Reading a nanobody's interface with ribonuclease VapC

The binder covers a mostly helical surface of archaeal ribonuclease VapC, where acidic side chains lie beside aromatic and aliphatic ones. Every structure and outcome here is computed, and none has been checked by experiment.

Target sequence: MTVPDRVVFDAEPLIAHADDEPGSAAVEEYLDAVAAGGARGYLSRVNRTEVRYAIARKYDRDTADEYLGWLTALGVESVDVEETWFEASEHVLAHNPALGDAFALATADRAGATLLVGGDDDYDAVESVPIERFRDGSA

Starting nanobody: QVQLVESGGGLVQSGDSLRLSCTASGRLRMFSLVGWYRQAPGKRRELVADINVLGDINYADSVKGRFTISRDNTKDTVYLQMNSLKPEDTAVYYCNAQRYPKGEDYWGKGTQVTVSS

Modelled complex:
Amino acid sequence: MTVPDRVVFDAEPLIAHADDEPGSAAVEEYLDAVAAGGARGYLSRVNRTEVRYAIARKYDRDTADEYLGWLTALGVESVDVEETWFEASEHVLAHNPALGDAFALATADRAGATLLVGGDDDYDAVESVPIERFRDGSA
Amino acid sequence: QVQLVESGGGLVQSGDSLRLSCTASGRLRMFSLVGWYRQAPGKRRELVADINVLGDINYADSVKGRFTISRDNTKDTVYLQMNSLKPEDTAVYYCNAQRYPKGEDYWGKGTQVTVSS
């Protein structure tokens, strides 16, 4: 598998990875490339928020904070709302995605990055951002 | 298919020091928790020390003040500095690593440490 030079992680791939769901190994290939310095990884603060509460609900706050700290230690860069809110609003107007998805798209726009998403997400109509899926839509 | 290779074990006398190394075939940063366990003959494998990606360290009470764990991500190696060794420290020492996400642990083959009185 060829990992793009720049990748933005949607929340779903990271949550699936933390829970060892189907496709976890594929997500790990992107994370390994970031750790190696072969790719630059980004995560919107909005999607980081989603990852935190999803993991905290399933496990606990300490587990969620360890996972997020691990992402930072690997070199995944956080991208704040102030940098992306306008572009996110444009994605909502154009495609009507969930707000977290809109921020993921806006982050990919600003970083010139490919967005890594789940198999069932509303990205099928999005053409402005390169999209890669970590698993198919089945299951 | 990550391999963990321990080195630095041996036969020493009580009071001596020894430094164990564990080198990962993959990137050490990909593991959320790495550490050392030991198993003496007829006993259960027990935690000696571990260190997470954030630098938080835990030691077994029996080794506090004598043993120091550290990690060097640039060399993909975790170390255990063992000072003031006692015969009770005699065991096979195993490197252990836990990947994120949760899942199976990875174990080295172990290195023998023998402390004669």
């Amino acid at each position: 598998m060829t990992v793009p030079d720049r990748v933005v992680f949607d929340a779903e791939p990271l949550i699936a990875h933390a829970d060892d769901e189907p496709g976890s190994a594929a997500v790990e290939e992107y994370l390994d490339a970031v750790a190696a310095g072969g790719a630059r990884g980004y995560l919107s603060r909005v999607n980081r928020t989603e990852v935190r509460y999803a993991i905290a609900r399933k496990y606990d706050r300490d587990t969620a904070d360890e996972y997020l700290g691990w992402l930072t230690a690997l070199g995944v860069e956080s991208v704040d709302v102030e940098e992306t809110w306008f572009e996110a609003s444009e994605h909502v107007l154009a495609h009507n995605p969930a707000l977290g998805d809109a921020f993921a798209l806006a982050t990919a726009d600003r970083a010139g990055a490919t967005l890594l998403v789940g198999g069932d997400d509303d990205y099928d109509a999005v053409e402005s951002v390169p999209i890669e899926r970590f698993r198919d839509g089945s299951a | 298919q990550v391999q963990l290779v321990e080195s630095g074990g041996g036969l020493v006398q009580s009071g001596d020091s020894l430094r164990l190394s564990c080198t990962a075939s993959g990137r050490l940063r990909m593991f959320s928790l790495v550490g050392w366990y030991r198993q003496a003959p007829g006993k259960r494998r027990e935690l000696v020390a571990d260190i997470n990606v954030l630098g938080d360290i835990n030691y077994a009470d029996s080794v506090k003040g004598r043993f120091t764990i550290s990690r060097d991500n640039t060399k993909d190696t975790v170390y255990l500095q063992m000072n003031s060794l006692k015969p009770e420290d005699t065991a096979v020492y195993y490197c252990n690593a836990q990947r994120y996400p949760k899942g199976e642990d990875y174990w080295g083959k172990g290195t023998q440490v023998t402390v004669s009185s």

Numbering runs sequentially along each chain and follows no antibody scheme. At the start, the binder's CDR1 loop lies over target residues including D32, A35 and W70, CDR2 touches G69 and W70, and CDR3 reaches H17, A18, E28 and Y67. Each variant is compared with the reference, the best design so far. All swaps are in the binder.

1. In CDR3, R99 packs against the target's E28 and forms a salt bridge with it. Does R99→T hurt binding? Prediction: Yes, it hurts. The variant cannot be placed on the target with confidence. Threonine is short and neutral, so losing the charge pair is the likely cause. R99 stays.

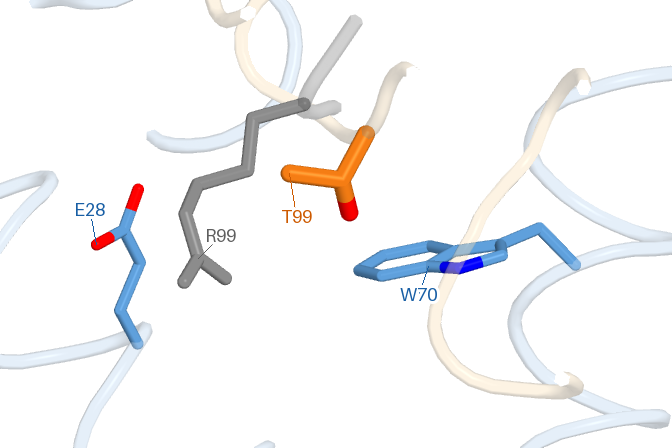
R99→T near the target's E28 and W70, with the old side chain gray, the new one orange and target residues blue. Dashes in these pictures mark polar contacts in a single prediction; the discussion ignores those that don't recur across predictions.

2. The next variant combines F31→M, Y100→R and P101→R. F31 in CDR1 grazes the target's W70. In CDR3, Y100 hydrogen bonds with target H17 and T63 and packs against Y67 and W70, while P101 rests on H17, A18 and D20. Do these swaps strengthen or weaken binding? Prediction: They weaken it. No reliable pose emerges. Two arginines may suit this partly aromatic patch poorly, but no single swap can be blamed. None is kept.

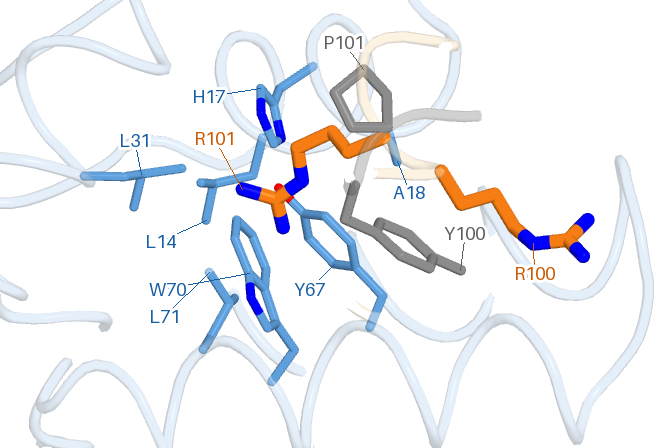
Y100→R and P101→R laid onto the reference pose, near target residues including H17, A18, Y67 and W70.

3. R29 in CDR1 hydrogen bonds to the backbone of target A35, packs against A35 and L74, and bonds to W70 through its own backbone. True or false: R29→Q favors binding. Prediction: True. Glutamine retains only the backbone bond to W70, so the contacts do not explain the gain. Perhaps a charged side chain is unwelcome beside these nonpolar residues. This variant becomes the reference.

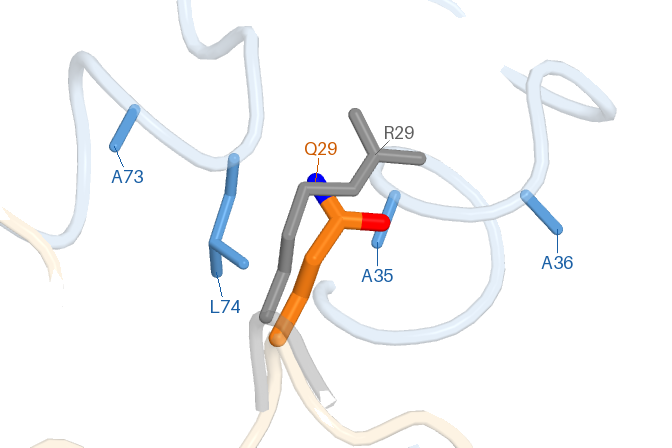
R29→Q beside the target's A35, A36, A73 and L74.

4. R27 in CDR1 forms a salt bridge with the target's D32 and lies against A35 and A36. Would an R27→Y variant be a better or worse one to order? Prediction: Much worse; binding drops sharply. Its position on the target is uncertain. Tyrosine can pack but offers no positive charge, which suggests that the pairing with D32 is an anchor. R27 stays.

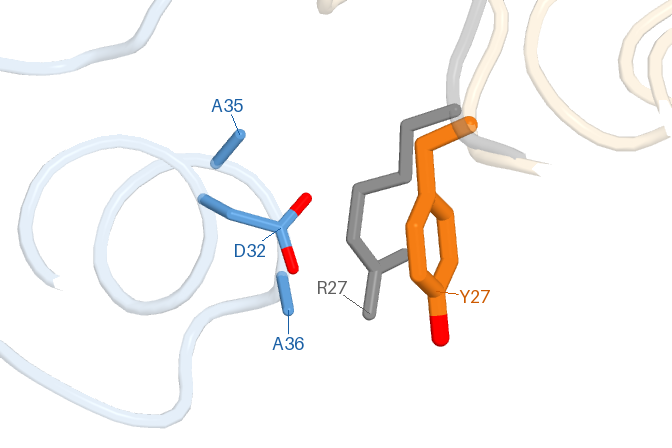
R27→Y laid onto the reference pose, beside the target's D32, A35 and A36.

5. Q29→M, M30→R and Y100→H come together. Q29 has its backbone bond to target W70, M30 nestles among E28, L31, D32, W70 and L74, and Y100 now packs against E66 and Y67. Does the combination hurt binding? Prediction: No, binding is essentially unchanged. The binder shifts, and M29 makes no lasting contact. R30 forms a salt bridge with target D32 and touches A35 and L74, while H100 packs against E66 and hydrogen bonds to it. New polar contacts may offset the lost packing. The reference stands.

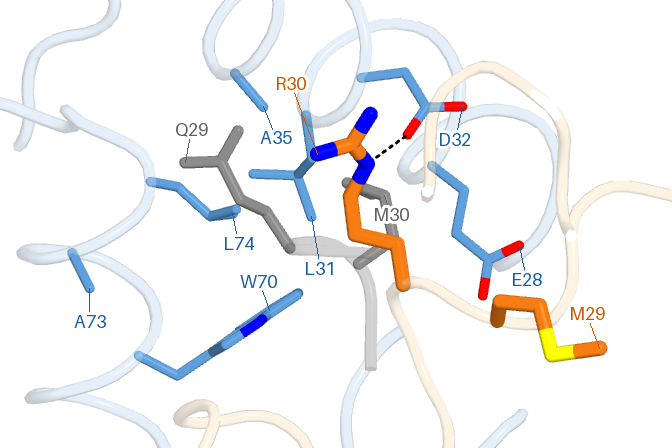
Q29→M and M30→R near target residues including D32, A35, W70 and L74.

6. In the reference, the binder's P101 sits against the target's A18 and T63. Does P101→K strengthen or weaken binding? Prediction: It weakens it greatly. No dependable pose is found. Although the acidic D19 and D20 are nearby on the target, this spot probably prefers nonpolar packing to a flexible, charged chain. The swap is dropped.

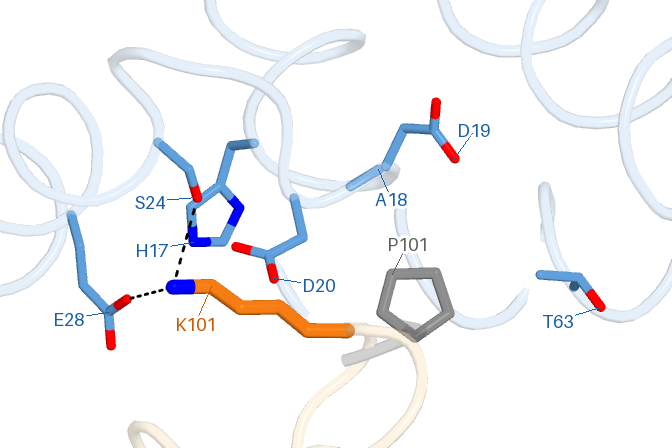
P101→K near target residues including A18, D19, D20 and T63.

7. P101→R, now on its own, replaces the same proline against target A18 and T63. True or false: this swap favors binding. Prediction: False; it disfavors binding. The pose is again uncertain. The loss is smaller than with lysine, but both results suggest that positive charge is misplaced here. P101 remains for now.

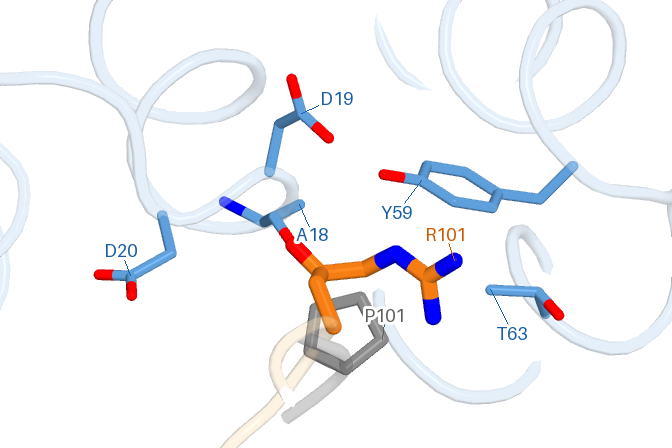
P101→R near the target's A18, D19, D20, Y59 and T63.

8. The binder's Y100 packs against the target's E66 and Y67. Would a Y100→P variant bind better or worse? Prediction: Better; binding improves. P100 rests against both Y67 and W70, and its neighbor P101 also reaches Y67. Proline rings often pack well on aromatic faces, and the restricted backbone may help hold CDR3 in place. This variant is the new reference.

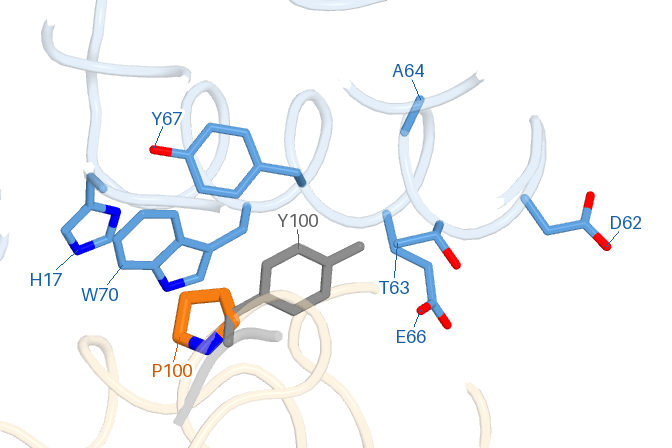
Y100→P among target residues including H17, E66, Y67 and W70.

9. One variant carries M30→T, P100→L and P101→A. M30 fills the patch around the target's L31, W70 and L74, P100 touches Y67 and W70, and P101 touches A18, T63 and Y67. Do these swaps hurt binding? Prediction: Yes, severely. The binder has no convincing placement. Shortening two packing side chains and removing both prolines could cost both fit and rigidity, though the effects cannot be separated. All three are discarded.

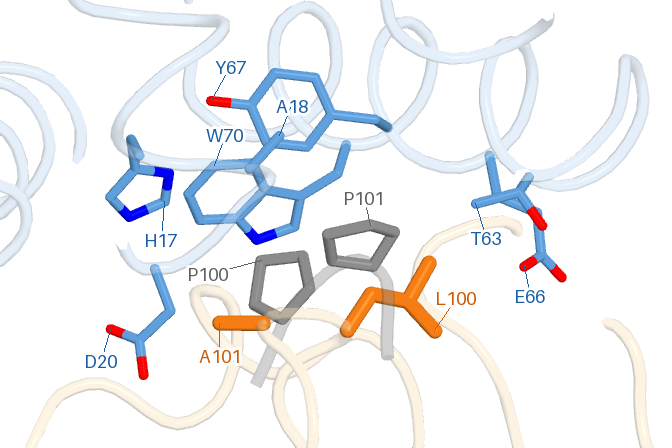
P100→L and P101→A laid onto the reference pose, near target residues including A18, T63, Y67 and W70.

10. P101 still contacts the target's A18, T63 and Y67. Does P101→I strengthen or weaken binding? Prediction: It strengthens it. Isoleucine keeps those partners and also reaches I55 and Y59, apparently filling a largely nonpolar pocket more fully. Elsewhere, the binder's R99 gains hydrogen bonds to target H17, while its K102 comes near the like charge of target K58. I101 joins the reference.

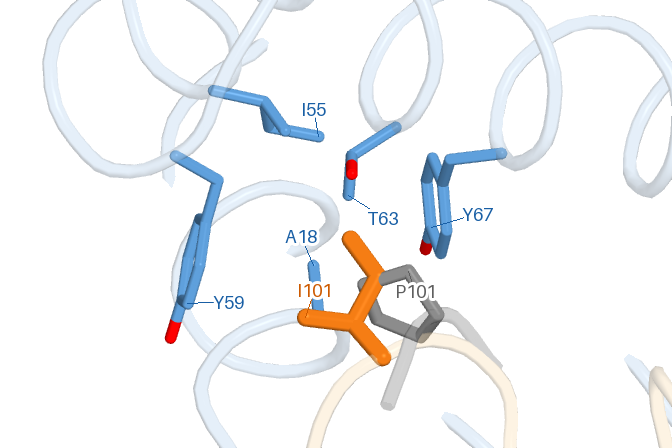
P101→I among the target's A18, I55, Y59, T63 and Y67.

11. Q29→L, S32→P and R99→K are made together. Q29 has its backbone bond to target W70, which the binder's S32 only brushes. R99 hydrogen bonds to target H17 and S24 and forms salt bridges with D20 and E28. True or false: this set favors binding. Prediction: True. L29 keeps the backbone bond and packs against L74, P32 settles on W70, and K99 pairs with E28 alone. The binder's P100 also gains target H17, and K102 gains Y59 while leaving K58. Added nonpolar packing may outweigh the lost polar bonds, but the credit belongs to the set. All three enter the reference.

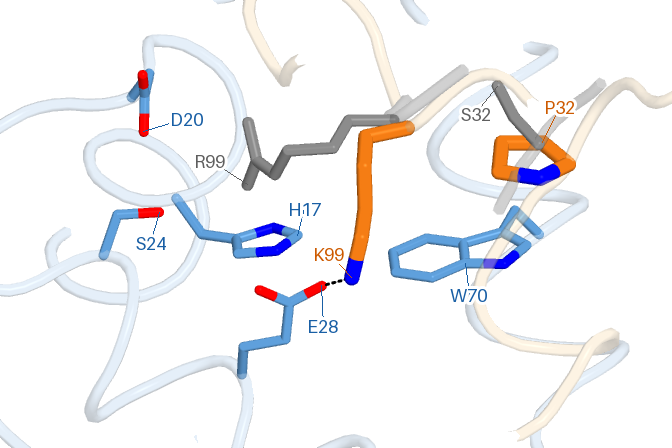
S32→P and R99→K near the target's H17, D20, S24, E28 and W70.

12. Q98→R, K102→R and G103→P all fall in CDR3. Q98 and G103 have no stable contact with the target, whereas K102 shares a backbone hydrogen bond with A18 and packs against D19 and Y59. Is this variant a better or worse one to order? Prediction: Worse; binding drops. R102 gains a salt bridge and a hydrogen bond with D19 and keeps Y59, but loses the A18 bond. R98 and P103 stay out of contact. Packing is lost between binder L29 and target L74, K99 and E28, and P100 and H17, so the loop may sit less well. The reference is unchanged.

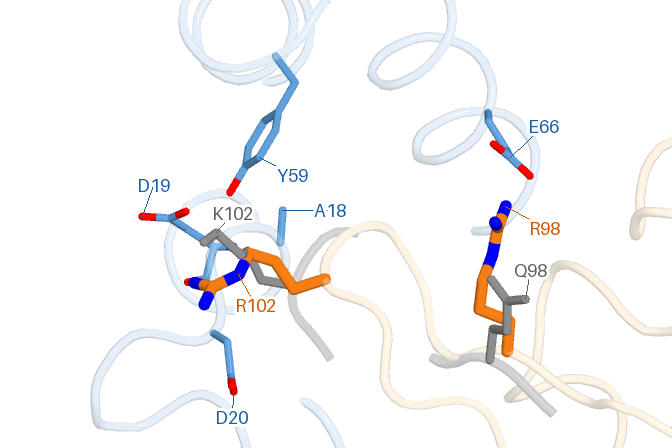
Q98→R and K102→R near the target's A18, D19, D20, Y59 and E66.

13. The binder's F31 makes only glancing contact with the target's W70. Does F31→Y hurt binding? Prediction: No, binding stays about the same. Tyrosine is just as peripheral, so its hydroxyl probably has little to offer. The binder's M30 picks up target L74, while K102 loses its backbone bond to A18. F31 is retained.

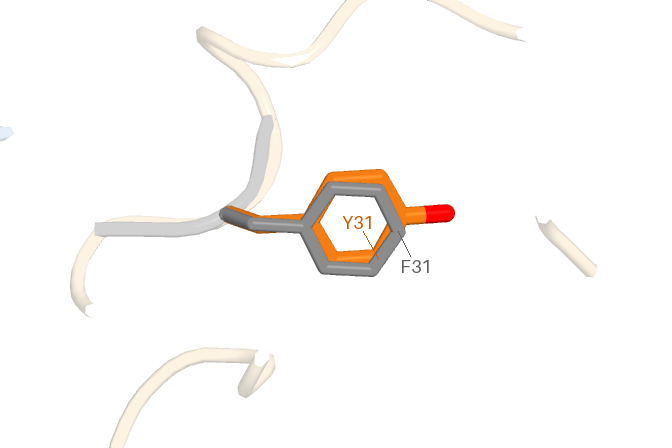
F31→Y, with no target residue close enough to be drawn.

14. L29→A, K99→R and I101→L are combined. L29 packs against the target's L74 and bonds to W70, K99 pairs with E28, and I101 fills the pocket of A18, I55, Y59, T63 and Y67. Do the swaps strengthen or weaken binding? Prediction: They weaken it greatly. A29 keeps the backbone bond but loses L74, and R99 keeps the salt bridge without the packing. L101 loses both target tyrosines. Thinner packing is a plausible cause, though no swap is isolated. None is carried forward.

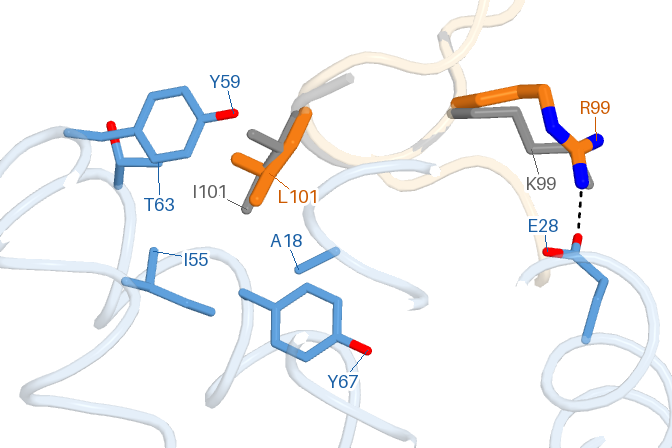
K99→R and I101→L near the target's A18, E28, I55, Y59, T63 and Y67.

15. G103→P, this time alone, changes a CDR3 residue that has no persistent contact with the target. True or false: it favors binding. Prediction: False; it disfavors binding. Proline makes no contact either, yet the binder loses K99's packing on target E28, P100's packing on H17 and K102's backbone bond to A18. Glycine probably allows a loop shape that proline cannot, which may also account for some of the loss in variant 12. G103 stays.

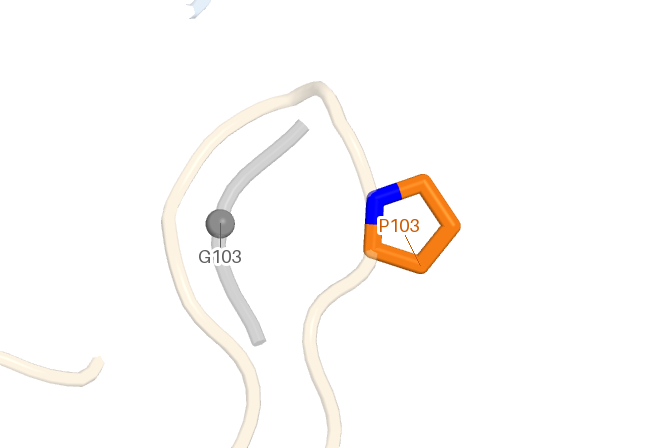
G103→P, with the old binder laid onto the new pose and no target residue close enough to be drawn.

16. M30→L, F31→Y and I101→L come as a set. M30 packs against the target's E28, L31, D32 and W70, F31 skims W70, and I101 occupies its pocket. Would this variant bind better or worse? Prediction: Much worse. L30 touches only D32, Y31 loses steady contact, and L101 no longer reaches I55. The binder's K102 also loses its bond to A18. Since F31→Y alone changes little, suspicion falls on one or both leucines, whose shape may fit poorly despite similar chemistry. The reference stands.

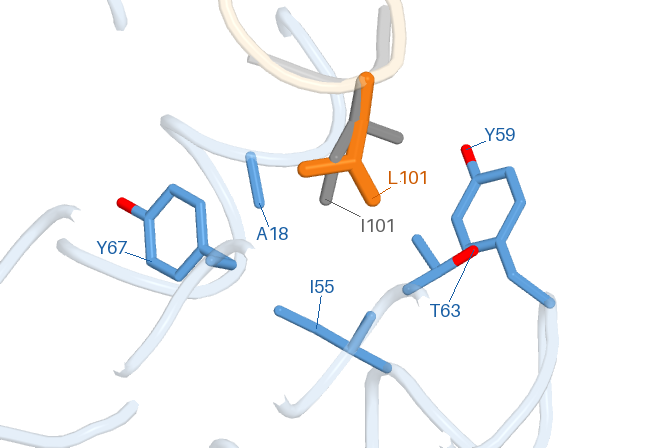
I101→L among the target's A18, I55, Y59, T63 and Y67.

The best design overall is variant 11, which differs from the start by R29→L, S32→P, R99→K, Y100→P and P101→I. It is predicted to bind far better than the starting nanobody, and its interface is modelled with confidence.

Final sequence: QVQLVESGGGLVQSGDSLRLSCTASGRLLMFPLVGWYRQAPGKRRELVADINVLGDINYADSVKGRFTISRDNTKDTVYLQMNSLKPEDTAVYYCNAQKPIKGEDYWGKGTQVTVSS

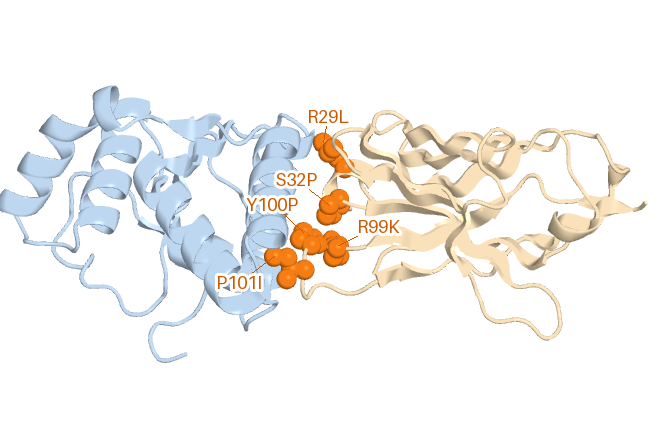
The whole final complex, with the target pale blue, the binder pale orange and the side chains that differ from the start as orange spheres.

What does this target want from a binder? The predictions favor nonpolar packing supported by two charge pairs: binder R27 with target D32, and a long basic residue at binder position 99 with target E28. Single swaps support a compact proline at 100, against the target's Y67 and W70, and isoleucine at 101, in the pocket lined by I55 and Y59. The binder's L29 packs on target L74 and its M30 and P32 on W70, though the evidence for these comes from combined swaps. V53 also rests on W70, and K102 lies along A18, D19 and Y59.

The predictions argue against removing the charge at binder positions 27 or 99, adding a positive charge at 101, or stiffening G103 with proline. More tentatively, they discourage leucine at 30 or 101, where shape appears to matter as much as hydrophobicity.